Side-chain changes in a nanobody directed at a bleomycin resistance protein

The site on this Micromonosporaceae bleomycin resistance protein posed a problem of mixed chemistry. Its strands and loops placed acidic side chains among valines, phenylalanines and a histidine, so a binder had to cover nonpolar surface while accommodating charged groups. All structures were predicted, and every binding outcome rested on computation rather than measurement.

Target sequence: MSERSFSPVIPFLRYQDPTAAVDWLVNAFGLERFDVTEVDGEVVHAELSWGNATIQLGGGGPNDSLGMVSPRELPATSGGVYICVGDAADVDKHYQRSVQAGAKLVYELHDTSYGSRDYGVYDLEGHVWSFGSYLPREASA

Starting nanobody: EVQLVESGGGLVQAGESLRLSCAASGSIANASVAGWYRQPPGKQREGVAAILGNGDTLYAESVKGRFAISKANAKNTVYLQMNSLRPEDTAVYYCKVVQNGRIYWGQGTQVTVSS

Co-folded model of the target and the binder:
Amino acid sequence: MSERSFSPVIPFLRYQDPTAAVDWLVNAFGLERFDVTEVDGEVVHAELSWGNATIQLGGGGPNDSLGMVSPRELPATSGGVYICVGDAADVDKHYQRSVQAGAKLVYELHDTSYGSRDYGVYDLEGHVWSFGSYLPREASA
Amino acid sequence: EVQLVESGGGLVQAGESLRLSCAASGSIANASVAGWYRQPPGKQREGVAAILGNGDTLYAESVKGRFAISKANAKNTVYLQMNSLRPEDTAVYYCKVVQNGRIYWGQGTQVTVSS
Repeated sequence: MSERSFSPVIPFLRYQDPTAAVDWLVNAFGLERFDVTEVDGEVVHAELSWGNATIQLGGGGPNDSLGMVSPRELPATSGGVYICVGDAADVDKHYQRSVQAGAKLVYELHDTSYGSRDYGVYDLEGHVWSFGSYLPREASA
Repeated sequence: EVQLVESGGGLVQAGESLRLSCAASGSIANASVAGWYRQPPGKQREGVAAILGNGDTLYAESVKGRFAISKANAKNTVYLQMNSLRPEDTAVYYCKVVQNGRIYWGQGTQVTVSS
């Protein structure tokens, strides 16, 4: 296998302050900037990556054509993003990074009954993220 | 692979209009964002206008109401209509397209607005 493909599933999230969100997500979660589109020094569209996966984000509000807003404007959210960050030791390191950056826990770091290490947090504006060692596609070894 | 070529620049008088074209060598229908940037003489490149995959458009305050970005997928082209041009709009204008995990830039087209 000589070429990596990109994931065809791309979460897209809305923030009140997407400029701050890009910085926070990179710092707290270790996402990488792939593309950051700015107008007047403010982020209007960003694509952050983890491996071959991309997450899109931008500003939300009453003029958003999809009607999407930040969780700061909602009583609750119904979506979340899960990222397999590696093995159990990688999850522990990722957990420490997120907590040190001020992420608030949704649920504590733990071992699941199906052999994964896992934790869940809110990001700076209340989107839910889970990070773990579970990867659903492959058990072939 | 997609190559982008800008055209439509030139020398114009203040108050006149220009339409920039960014012709892509392949499909841009799946672009997550396309945009126009400009680099004024001796300054850093700055974002001028963007069109998102959902069709939303965004503009720098200095060009809002004067410039209009559009994307014609059937023609593989991104446009920038520039009306009521001012001397401070003088810059090299660049097209950018982000698609399929890749970032594409054009080589730029010069726009010079004389007073």

Residues were numbered sequentially along each chain, without an antibody numbering scheme. In the starting model, the binder's CDR1 met target His45 and Glu47, its CDR2 met target Val44, His45 and Ser65, and its CDR3 met target Phe34 and Asp35. Each step was compared with the incumbent, the best design up to that point, and every change was made in the binder.

Step 1. Modeling suggested that, upon L58F+R102T, the binder gained considerable affinity, and this variant became the incumbent. In CDR2, Phe58 packed against target Val44 as leucine had, perhaps covering that nonpolar side chain more fully. In CDR3, Thr102 only grazed target Phe34, like the arginine before it. Binder Asp56 also acquired a hydrogen bond to the backbone of target Ser65. Neither change could be credited alone.

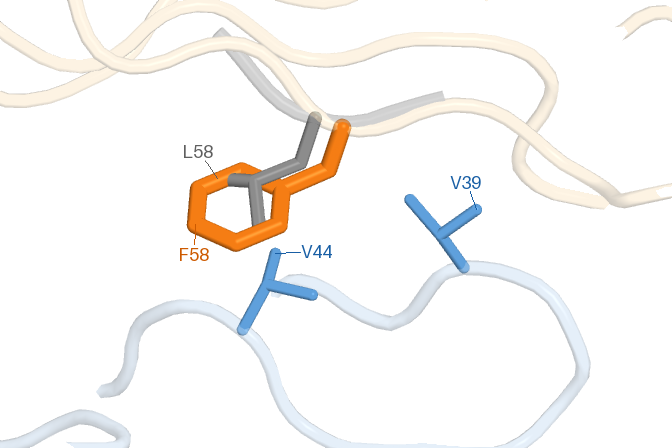
L58F near target Val39 and Val44, with the old side chain in gray, the new one in orange and target residues in blue. Throughout, dashed lines are the polar contacts of just the one model drawn; the text follows the consensus of the predictions, so the two can differ.

Step 2. Given D56L+V98D, the model expected greatly diminished binding, and the incumbent stood. No reliable complex was predicted. Leucine could not reproduce the hydrogen bonds from binder Asp56 to target Ser65, and the change in CDR3 put a carboxylate where Val98 had rested against target Asp35. Lost bonding or charge repulsion could have been responsible.

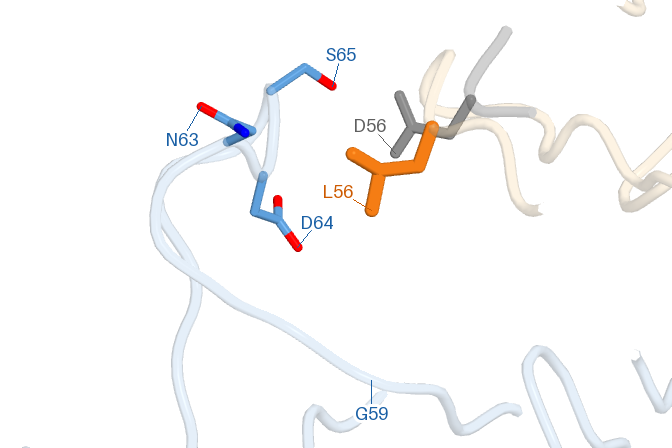
D56L with target Asn63, Asp64 and Ser65.

Step 3. The L52Q+Y59N variant was predicted to bind about as well as the incumbent and was not adopted. In CDR2, Gln52 replaced leucine's packing on target His45 with a hydrogen bond, apparently a fair exchange against a ring capable of both. Binder position 59 remained at the fringe of target Val39 and Asp40.

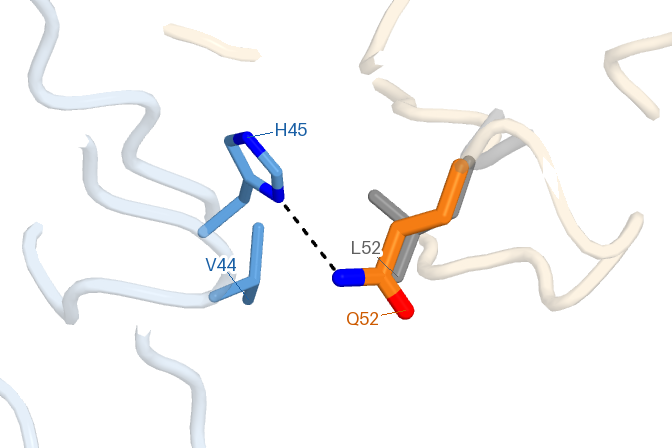
L52Q with target Val44 and His45.

Step 4. Upon S32P+T102I, modeled affinity fell sharply, and both changes were discarded. Ser32 in CDR1 had hydrogen-bonded to target Glu47, whereas proline, which has no donor, merely brushed target His45, Glu47 and Gln56. Binder position 102 stayed in marginal contact with target Phe34, making the lost hydrogen bond the more evident explanation.

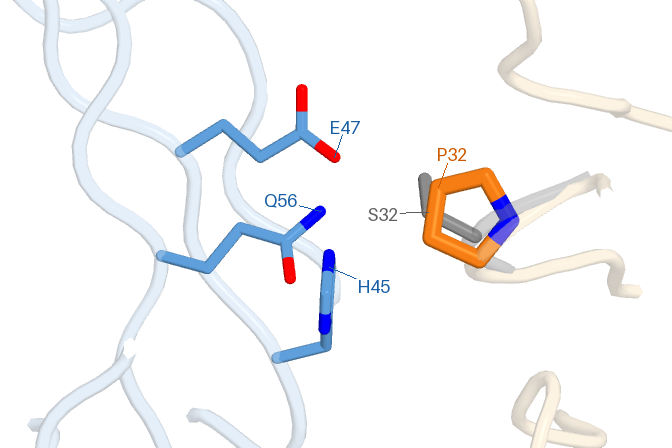
S32P with target His45, Glu47 and Gln56.

Step 5. Given S32D+A50I, diminished binding was expected, and the incumbent was kept. Binder Asp32 found a hydrogen bond to target Gln56, but set a negative charge beside target Glu47, serine's former partner. In CDR2, Ile50 packed on target Thr37, which alanine had scarcely reached. Binder Lys96 lost a hydrogen bond to that threonine, and binder Asp56 lost its bond to the target Ser65 backbone. Repulsion and these losses probably outweighed the new contacts.

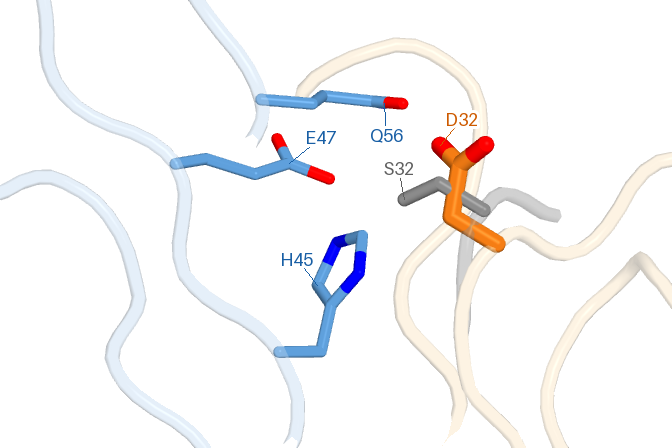
S32D with target His45, Glu47 and Gln56.

Step 6. The V33Y+L52W variant was predicted to bind far worse and was rejected. Val33 in CDR1 and Leu52 in CDR2 had both packed on target His45. Large rings at both positions may have overfilled this space, although the model gave no dependable placement in which to check.

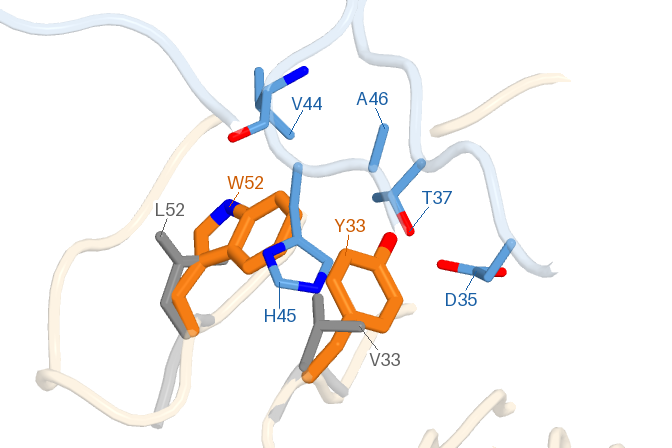
V33Y+L52W laid onto the incumbent's pose, with target Thr37, Val44 and His45.

Step 7. Modeling suggested that the binder gained affinity upon N54T+Y59F, and this variant became the incumbent. In CDR2, Thr54 kept asparagine's hydrogen bond to target Ser65 and added packing on target Leu66. Its hydroxyl and methyl groups plausibly suited these polar and nonpolar neighbors. Binder Asp56 now also packed on target Ser65, while binder Phe59, like tyrosine, stayed peripheral to target Val39 and Asp40. The contacts pointed to Thr54, but its effect was not isolated.

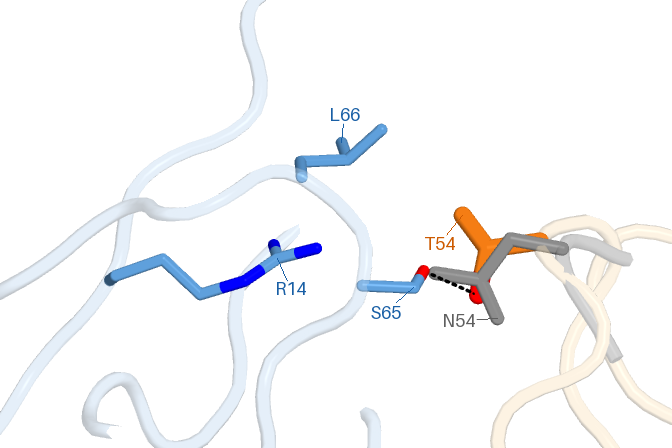
N54T with target Arg14, Ser65 and Leu66.

Step 8. Given L52P+G101A, the model expected weaker binding, so the incumbent remained. In CDR3, Ala101 packed on target Phe6, which glycine had only skimmed. However, binder Pro52 largely withdrew from target His45, binder Val33 lost the packing it made on target Thr37 in the incumbent, and binder Thr54 lost its hydrogen bond to target Ser65. Proline may have distorted CDR2.

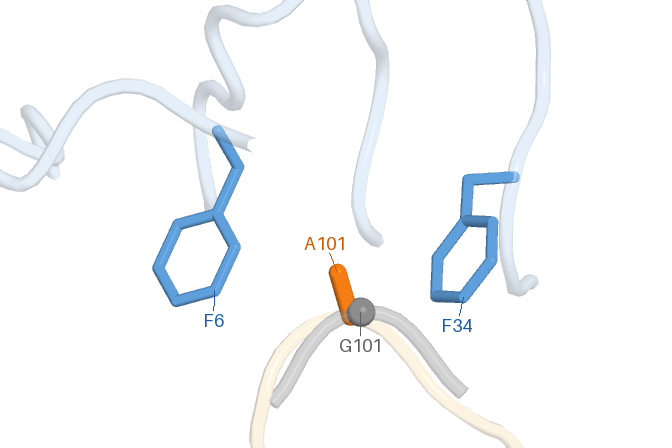
G101A with target Phe6 and Phe34.

Step 9. The N100K+G101E variant had about the same predicted affinity and was not carried forward. In CDR3, Lys100 made no persistent contact, where asparagine had grazed target Phe6. Binder Glu101 packed on that phenylalanine and hydrogen-bonded to the target's Thr54, but also approached target Glu47. The new contacts and the repulsion may have canceled.

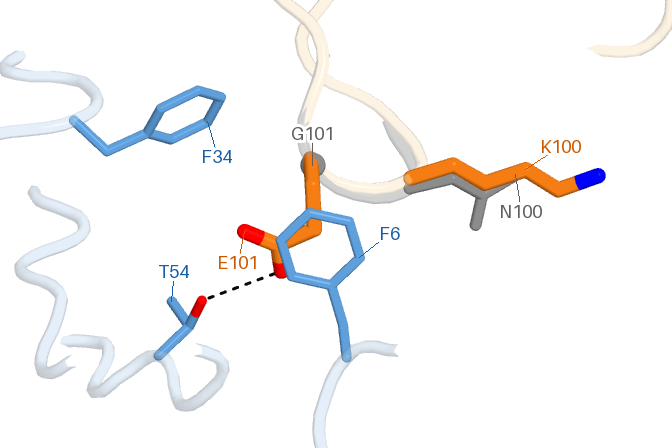
N100K+G101E with target Phe6, Phe34 and Thr54.

Step 10. Upon V33I+D56E, the binder was predicted to lose much of its affinity, and the incumbent stood. Binder Ile33 packed on target Thr37 and His45 just as valine had. Binder Glu56 remained near target Asp64 and kept its packing and side-chain hydrogen bond with target Ser65, but lost the bond to that residue's backbone. Each change added only one carbon, suggesting tight geometric requirements, though the contacts did not fully explain so large a decline.

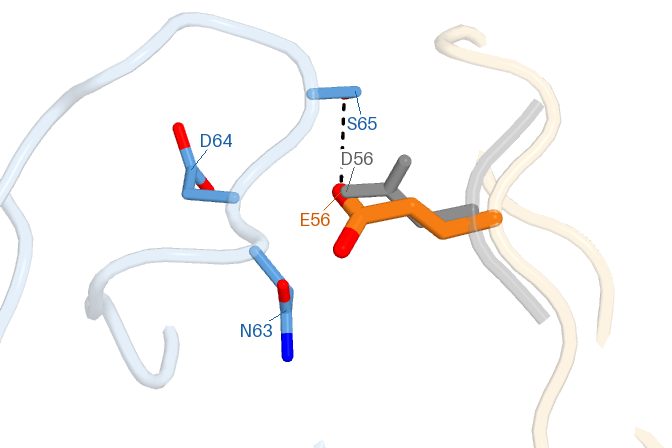
D56E with target Asn63, Asp64 and Ser65.

Step 11. Given V33F+K96T, expected binding was greatly diminished, and the variant was dropped. No credible binding arrangement emerged. Lys96 in CDR3 had formed a salt bridge with target Asp35 and a hydrogen bond to target Thr37, and a short, neutral threonine could not supply that charge or reach. Binder Phe33 may also have crowded target Thr37 and His45, consistent with the other enlargements at this position.

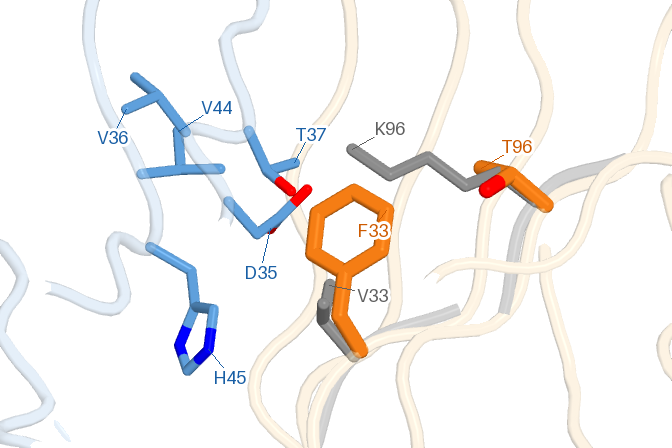
V33F+K96T laid onto the incumbent's pose, with target Asp35, Thr37 and His45.

Step 12. The S32D+N100V variant was predicted to bind far worse and was set aside. Its placement on the target was too uncertain to assign contacts. Binder Asn100 had made only slight contact with target Phe6, so suspicion fell on replacing the Ser32 hydroxyl with an acid near target Glu47. The decline exceeded that in step 5, however, so the accompanying changes probably mattered too.

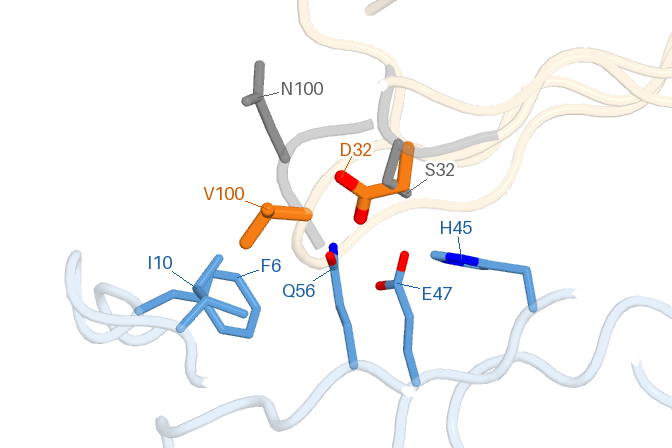
S32D+N100V laid onto the incumbent's pose, with target Phe6, Glu47 and Gln56.

Step 13. Modeling indicated a large loss of affinity upon S32E+K96R, and the incumbent was retained. Binder Arg96 preserved lysine's salt bridge to target Asp35 and hydrogen bond to target Thr37. Binder Glu32 gave up serine's hydrogen bond to target Glu47 and confronted it with like charge. This seemed the likelier cause, although a cost from arginine could not be excluded.

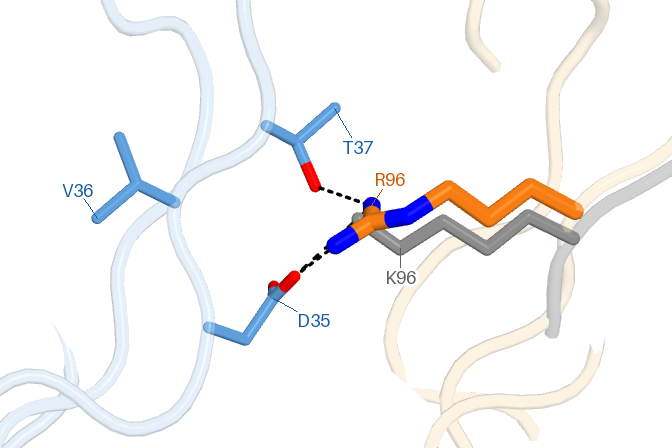
K96R with target Asp35, Val36 and Thr37.

Step 14. Given L52A+T54F, the model expected reduced binding, and neither change was kept. Binder Phe54 packed on target Phe12 and Leu66 but could not make threonine's hydrogen bond to target Ser65. Binder Ala52 no longer held target His45, and binder Val33 lost its packing on target Thr37. The added aromatic contact apparently failed to compensate.

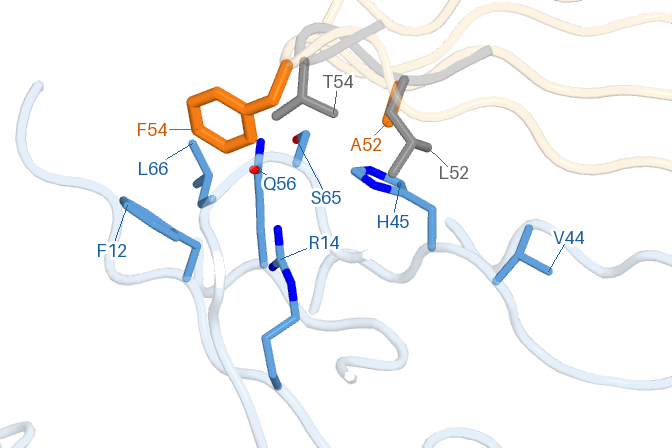
L52A+T54F with target Phe12, His45, Ser65 and Leu66.

Step 15. The F58M+I103H variant was predicted to bind far worse, leaving the incumbent in place. The model could not position it with confidence. Binder Phe58 had packed on target Val44, and Ile103 in CDR3 on target Phe34 and Asp35. A flexible methionine and a more polar histidine may have fitted these surfaces poorly, but their effects were inseparable.

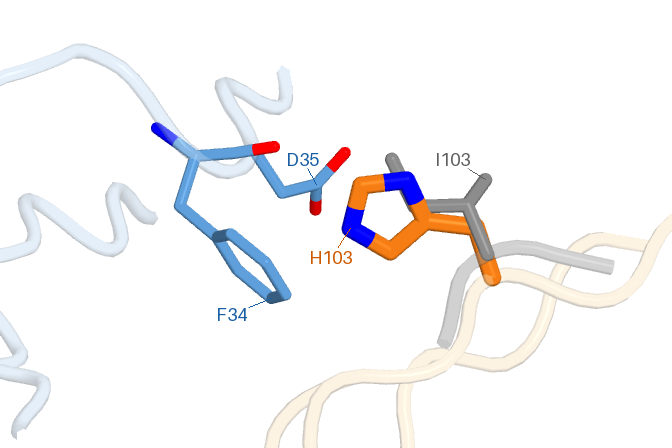
I103H with target Phe34 and Asp35.

The best design overall came from step 7 and carried N54T+L58F+Y59F+R102T. Its interface was modeled with confidence, and its predicted binding was far better than that of the starting nanobody.

Final sequence: EVQLVESGGGLVQAGESLRLSCAASGSIANASVAGWYRQPPGKQREGVAAILGTGDTFFAESVKGRFAISKANAKNTVYLQMNSLRPEDTAVYYCKVVQNGTIYWGQGTQVTVSS

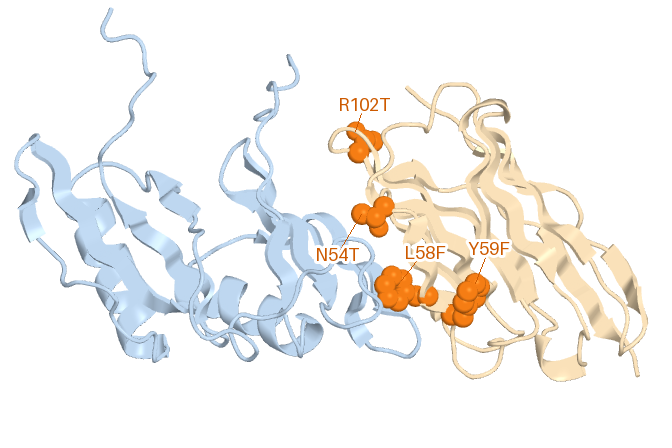
The final complex, with the target in pale blue, the binder in pale orange and side chains differing from the start as orange spheres.

Because changes came in pairs, the preferences at individual positions remained inferences. Among the binder's polar anchors, the predictions favored a small hydrogen-bond donor, Ser32, at target Glu47 and a positive charge, Lys96, at target Asp35. At the target's Ser65–Leu66 loop, they favored Thr54 for combined bonding and packing, and the short Asp56 despite nearby target Asp64. The backbone of framework Glu61 also bonded to target Asp40, though this position was never varied.

For packing, the predictions favored a compact Val33 on target Thr37 and His45, a medium-sized leucine or glutamine at position 52 on target His45, an aromatic Phe58 on target Val44, and aliphatic Val98 and Ile103 along the target's Phe34–Asp35 strand. They disfavored variants with an acid or proline at binder position 32, extra bulk at 33, a much smaller or larger residue at 52, or an acid at 98, and those that gave up hydrogen bonds to target Ser65.